The target is the bacterial HigA family addiction module antitoxin.

Target sequence: MKREREPTHPGEILREDVLPALGMSVSEAARQLRVSRQALHRVLSGSSAVSADMAVRLGRFCGNGPDLWLRMQGAHDLWHAQQRLARELEHIPAHTVA

Starting antibody Fv, with VH and VL each numbered sequentially: VH: QVQLVQSGAEVKKPGASVKVSCKASGYTFTKYAMHWVRQAPGQGLEWMGYIKPKNGNTNYHQNFKDRVTMTRDTSISTAYMELSRLRSDDTAVYYCARQLFFLTPSDPFDPWGQGTTVTVSS VL: DIVMSQSPSSLSASVGDRVTITCKSSQSLFDGRYYDYRLAWYQQKPGKSPKLLIYWADNRASGVPDRFSGSGSGTDFTLTISSLQPEDFATYYCQQTSGPVTFGQGTKLEIK

Folding the sequences together gives this model.
């Protein structure tokens, strides 16, 4: 299945789904994840990516493993890179294997 | 250890109601939706709906909407499913099952209760 | 409701065999919020409740042996047992949670 629309940033899942389900403040979540409040706010707003380090923390925190978090971030970043680079891709030759 | 323990087997006549309980232990009961699934003898699995224990909100499959009531008592970490106006084709094993993660009720189910056999016969 | 069709309905295999069970949904199970497929696999032994094997198409549940794997995308999904063991005799169900929950009709695996 190709990405036809903007994928959700994983920070939105944290902000809209995880924290509300736990009834947990950003401050307490940052404490339990052992990251600064500022670092967590940037992820929640979508202004910072979920790094591999953060994905491991979130995977344990939510019990769903790190791969989900990295997959969501990767899909988001690829979609945006494809939009940003659309014209540049016209100048990059494709080498296909027959 | 996470466990769901259901009430014992029931024998009912057509037209009666049955209320099955599901007691949760080993986790925070209010964080995870509880689903109910039934399995008629020799048949597959049929989803009935879920309840969110924190606020009591429910979502029922349309086939059961008029006859099922799902409730909970958070003080004893117990969910309930009541099915009314029973008929012979309601004979089945009834399972409670917890959503796997606390993210959304659209997650798959783990763990399951041991099942409660409900027999409806005249 | 989304229809889930499994094949085969039953099969027999020997210990050590590689077995494959397929599941087809009547519409895509892709979830754009979580960027995954809302597809799970369960094992059910006679007289027992179902046990979760695979969630979101290809994630192995805790405690499930690594001989169990899931794959697929869109509407077509596969459960694979790489080296069948005697304890794998069971019925297997796929499940979708993209809409109101539905299960496949089941695949009965018999071990020779």
């Amino acid at each position: 299945m190709k990405r036809e629309r903007e994928p959700t940033h994983p920070g939105e899942i944290l902000r809209e789904d995880v924290l509300p389900a736990l009834g947990m403040s950003v401050s307490e979540a940052a404490r339990q994840l052992r990251v600064s409040r500022q670092a967590l706010h940037r992820v929640l707003s979508g202004s910072s990516a979920v790094s591999a380090d953060m994905a491991v923390r979130l995977g344990r925190f939510c019990g769903n493993g790190p791969d989900l978090w990295l997959r969501m971030q990767g899909a988001h970043d690829l979609w945006h890179a494809q939009q940003r680079l659309a014209r540049e891709l016209e100048h990059i030759p494709a080498h296909t294997v027959a | 250890q996470v466990q769901l323990v259901q009430s014992g087997a029931e024998v009912k006549k057509p037209g009666a109601s049955v209320k099955v309980s599901c007691k949760a232990s080993g986790y925070t009961f209010t964080k995870y939706a509880m689903h109910w699934v039934r399995q008629a003898p020799g048949q597959g699995l049929e989803w009935m709906g879920y309840i969110k224990p924190k606020n009591g909100n429910t979502n029922y499959h349309q086939n059961f909407k008029d006859r099922v009531t799902m409730t909970r008592d958070t003080s004893i970490s117990t969910a309930y499913m009541e099915l009314s106006r029973l008929r012979s084709d309601d004979t089945a094993v009834y399972y409670c099952a917890r959503q796997l993660f606390f993210l959304t009720p659209s997650d798959p189910f783990d763990p399951w209760g041991q099942g409660t056999t409900v027999t409806v016969s005249s | 409701d989304i229809v889930m069709s499994q094949s085969p309905s039953s099969l027999s295999a020997s210990v050590g065999d590689r077995v494959t069970i397929t599941c087809k949904s009547s519409q895509s199970l892709f979830d754009g919020r979580y960027y995954d497929y809302r597809l799970a696999w369960y094992q059910q032994k006679p007289g027992k409740s179902p046990k979760l094997l695979i969630y979101w198409a290809d994630n192995r549940a805790s405690g499930v042996p690594d001989r169990f794997s899931g794959s697929g995308s869109g509407t077509d999904f596969t459960l694979t047992i790489s080296s069948l063991q005697p304890e794998d005799f069971a019925t297997y169900y796929c499940q979708q949670t993209s809409g109101p929950v539905t299960f496949g009709q089941g695949t009965k695996l018999e071990i020779k």

All structures and binding outcomes here are a computer model's predictions, and none has been measured.

The interaction made by the VL Y35W mutant is predicted to keep about the strength of the starting design. Neither version has a reliable placement on the target, so the larger ring in CDR-L1 cannot be judged by its contacts. The start remains the working design.

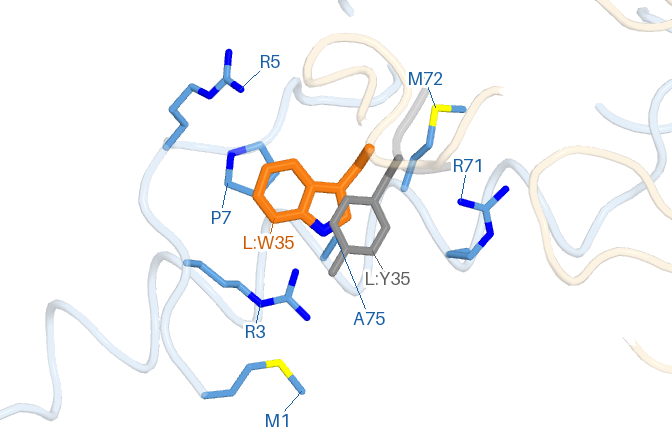
VL Y35W is shown with target R3, P7, R71 and A75, the old side chain in gray, the new in orange and the target residues in blue. Here and below, any dashes link polar atoms that lie close in one sampled model; only those that persist from model to model count as bonds in the text.

Consider VH F102Y together with VL R33K: predicted affinity falls relative to the working design. One adds a hydroxyl in CDR-H3, and the other shortens a basic side chain in CDR-L1. With the binding mode still uncertain, contacts cannot explain the loss, and both are dropped.

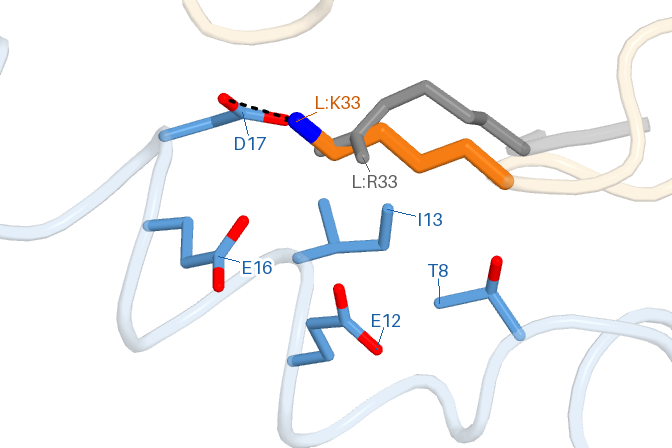
VL R33K is shown with target T8, E12, I13, E16 and D17.

With VH K31R and VH L103W in place, the binder is predicted to bind far more tightly. The complex now has a well-defined arrangement. In CDR-H3, W103 lies against target I13, V18, C62, N64, L68 and W69 and hydrogen-bonds to the C62 backbone, while R31 in CDR-H1 rests on target L22. An indole plausibly suits this largely nonpolar patch, offering a broad face and a hydrogen-bond donor that leucine lacks. This mutant cannot divide the credit, and both mutations enter the working design.

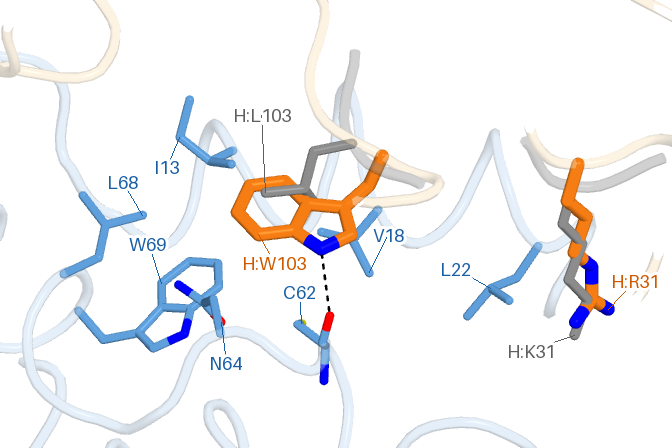
VH L103W and VH K31R are shown with target I13, V18, L22, C62, N64, L68 and W69.

The computed effect of VL Y35T on binding is roughly neutral. Tyrosine lies against target R3 and A75, whereas the smaller threonine only grazes target P7 and A75. The ring's packing therefore seems to contribute little. Tyrosine stays.

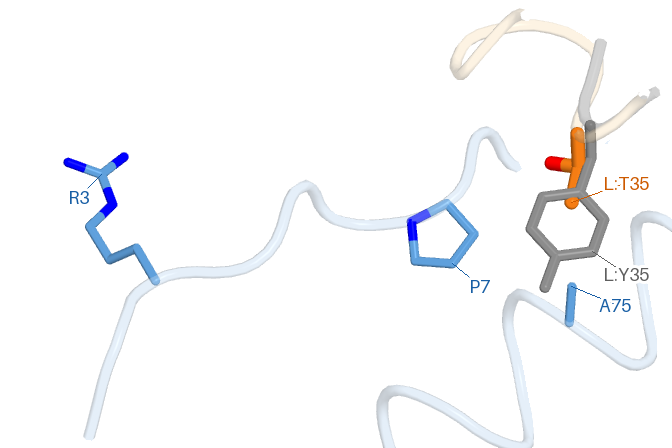
VL Y35T is shown with target R3, P7 and A75.

According to the prediction, VL N59F makes the binder better at holding the target. The asparagine in CDR-L2 hardly reaches target R71, but phenylalanine settles against D67, L68 and R71 on a target helix. The ring probably helps by covering the leucine and the carbon stems of its charged neighbors. The mutation is carried forward.

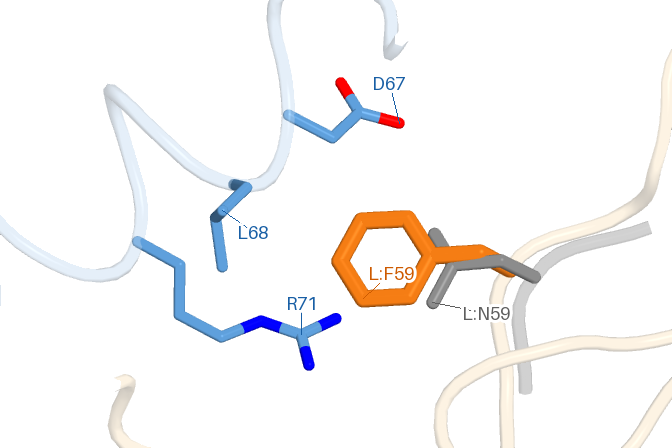
VL N59F is shown with target D67, L68 and R71.

The modelled interaction of the VL F59A mutant loses strength against the working design. Alanine gives up the packing on target D67, L68 and R71 and makes no lasting contact of its own. This supports the idea that the position needs enough bulk to reach the helix, and phenylalanine is retained.

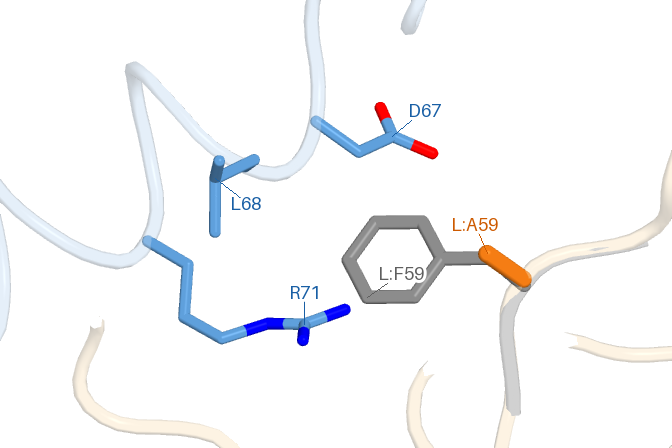
VL F59A is shown with target D67, L68 and R71.

Consider VL D36L, which raises predicted affinity above that of the working design. The CDR-L1 aspartate only brushes target L68, while leucine packs against it, and VL W56 gains contact with target N64. A hydrocarbon side chain is likely a better neighbor for the target's leucine than a carboxylate, which is costly to shield from water. The mutation joins the working design.

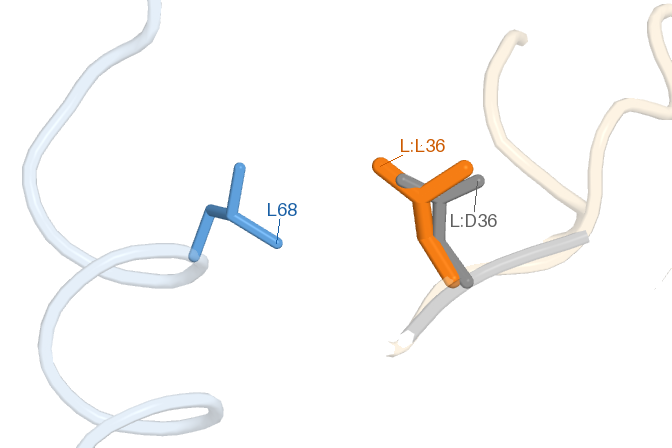
VL D36L is shown with target L68.

With VL Y35F in place, the binder is expected to bind about as before. Removing the hydroxyl preserves packing on target A75 but loses the contact that tyrosine now makes with target R71. That contact appears dispensable, and the working design is unchanged.

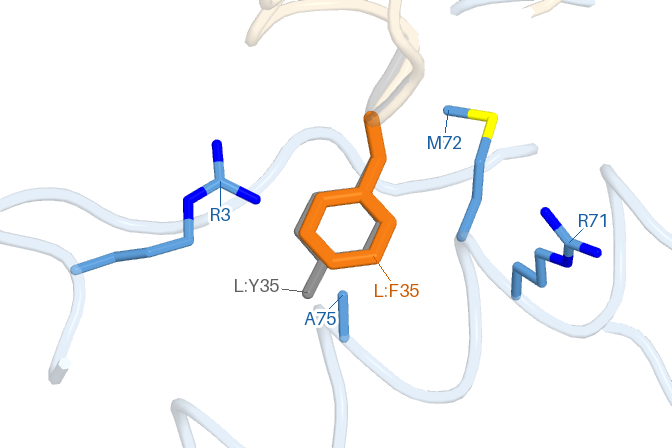
VL Y35F is shown with target R3, R71, M72 and A75.

The predicted effect of combining VL R33L and VL D58E is detrimental to binding. Leucine at VL 33 keeps the backbone hydrogen bond to target T8 and the packing on target I13, and adds packing on T8, but forfeits arginine's salt bridges to target E12 and D17. In CDR-L2, glutamate pairs with target R71 as aspartate does. The cost could come from leucine's fit beside an acidic surface, the longer glutamate or both. Neither is kept.

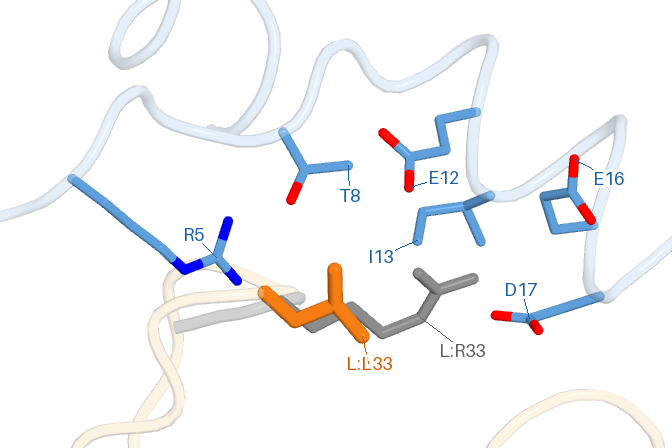
VL R33L is shown with target T8, E12, I13 and D17.

By the prediction, VL T97S leaves the binder about as good at holding the target. Neither threonine nor serine at this CDR-L3 position makes a persistent target contact, which probably explains why losing a methyl group matters little. Threonine stays.

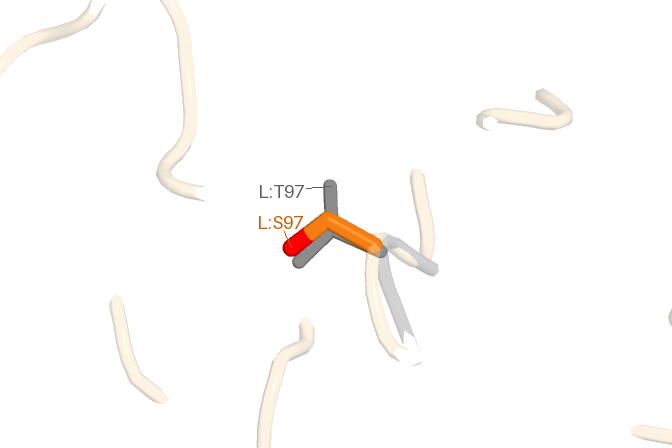
VL T97S is shown with no target residue near enough to draw.

The interaction of the VL L36I mutant is computed to be about as strong as that of the working design. Isoleucine meets target L68 more lightly than leucine does. VH W103 picks up packing on that residue, while VL W56 loses its contact with target N64. The shifts may offset each other, or being nonpolar may matter more here than exact shape. Leucine is retained.

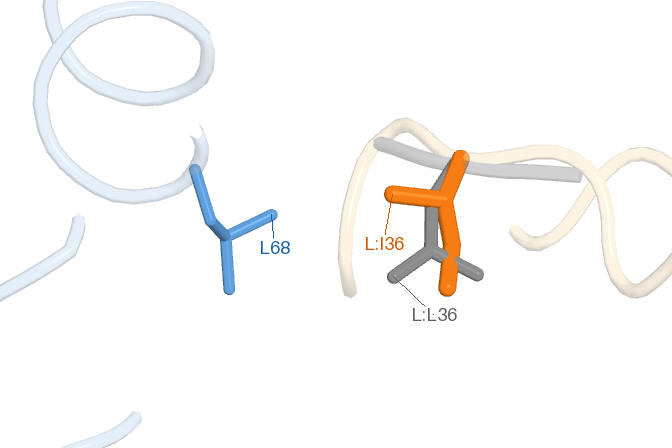
VL L36I is shown with target L68.

Consider VL R33Y: predicted affinity is essentially level with the working design. The salt bridges to target E12 and D17 disappear, but tyrosine keeps the backbone hydrogen bond to target T8 and lies across T8, E12 and I13. A positive charge thus seems optional, perhaps because the ring compensates with packing on target E12 that leucine does not supply. Arginine stays.

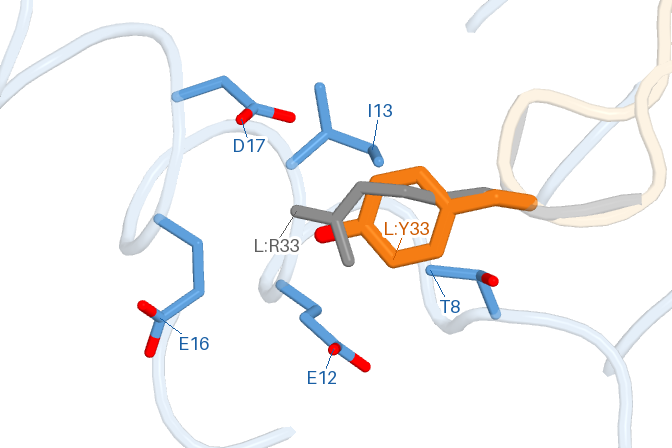
VL R33Y is shown with target T8, E12, I13, E16 and D17.

Carrying VL Y35M, the binder is modelled to bind much as before. The flexible methionine trades tyrosine's contacts with target R71 and A75 for one with target R3, near the start of the chain. Neither set of partners appears preferable, and the mutation is not adopted.

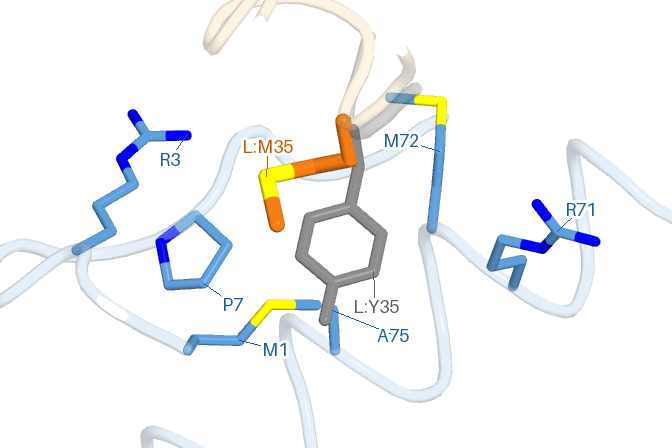
VL Y35M is shown with target R3, P7, R71 and A75.

The computed effect of VL D58Y on binding is unfavorable. Aspartate's salt bridge to target R71 gives way to a glancing contact, and neighboring VL F59 loses its packing on the same arginine. The acid may both attract target R71 and hold it where the phenylalanine can reach it. Aspartate is retained.

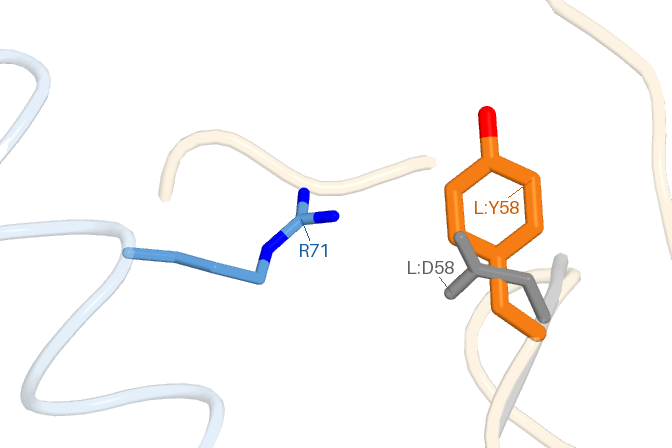
VL D58Y is shown with target R71.

According to the prediction, VH W103L makes the binder worse at holding the target. Leucine only skims target V18, N64 and L68, losing tryptophan's broad packing and its hydrogen bond to the target C62 backbone. VL R33 also loses its hydrogen bond to target T8, and VL L36 and W56 lose their packing on target L68 and N64, respectively. Because VH R31 is still present, this mutant isolates a contribution from the tryptophan, which seems to steady the wider interface. Tryptophan stays.

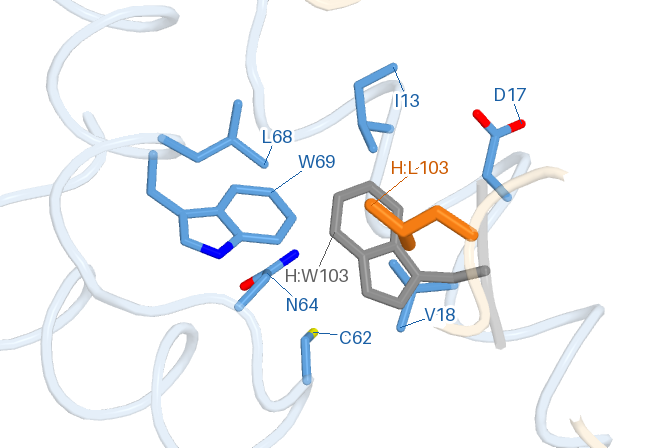
VH W103L is shown with target I13, V18, C62, N64, L68 and W69.

The interaction made by the VL Y35R mutant roughly matches the working design in predicted strength. Arginine rests on target P7 instead of R71 and A75, and VL L36 loses its packing on target L68. Even a charge appears tolerated at this position, but it brings no gain and is not kept.

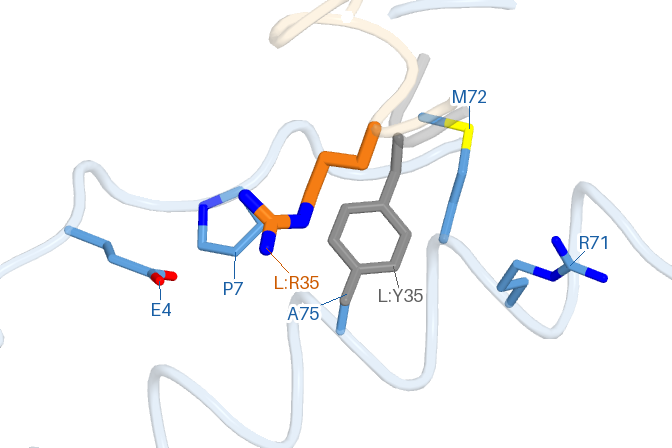
VL Y35R is shown with target E4, P7, R71 and A75.

The best design overall carries VH K31R, VH L103W, VL D36L and VL N59F. It has a confidently modelled interface and is predicted to bind far better than the start.

Its sequence is: VH: QVQLVQSGAEVKKPGASVKVSCKASGYTFTRYAMHWVRQAPGQGLEWMGYIKPKNGNTNYHQNFKDRVTMTRDTSISTAYMELSRLRSDDTAVYYCARQLFFWTPSDPFDPWGQGTTVTVSS VL: DIVMSQSPSSLSASVGDRVTITCKSSQSLFDGRYYLYRLAWYQQKPGKSPKLLIYWADFRASGVPDRFSGSGSGTDFTLTISSLQPEDFATYYCQQTSGPVTFGQGTKLEIK

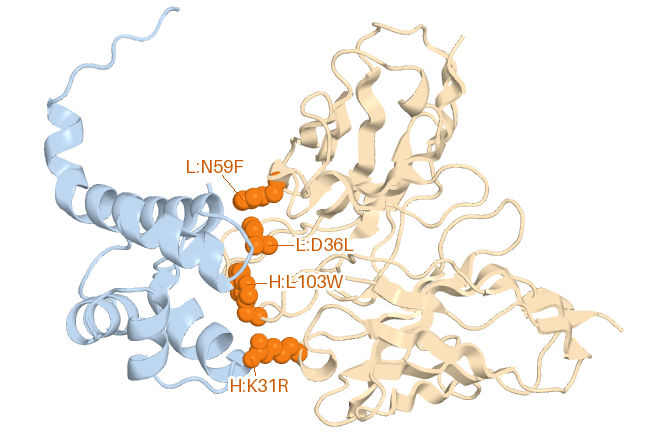
The whole final complex is shown with the target in pale blue, the binder in pale orange and the side chains that differ from the start as orange spheres.

The predictions favor a binder that covers the nonpolar surface of the target's helices and pairs with the charges beside it. At VH 103 they favor tryptophan, which spans target I13, V18 and W69 and hydrogen-bonds to the C62 backbone. Nearby, VH F101 covers target G63 and N64, VH F102 covers target V18, A21, L22 and C62, and VH R31 meets target L22, although none of these three is tested alone.

Around target L68 and R71, the preferred combination is leucine or isoleucine at VL 36, phenylalanine at VL 59 and a salt-bridging aspartate at VL 58. Near target E12 and D17, either arginine or tyrosine serves at VL 33, beside the unvaried VL Y34 and its hydrogen bond to target D17. VL 35 accepts aromatic, small polar, flexible and basic side chains without predicted gain, and VL 97 accepts serine as readily as threonine.

The predictions argue against leucine at VH 103, small side chains at VL 59, aspartate at VL 36 and tyrosine at VL 58. They also disfavor VH F102Y with VL R33K, judged without a reliable structure, and VL R33L with VL D58E, though in neither pair can the loss be assigned to one mutation.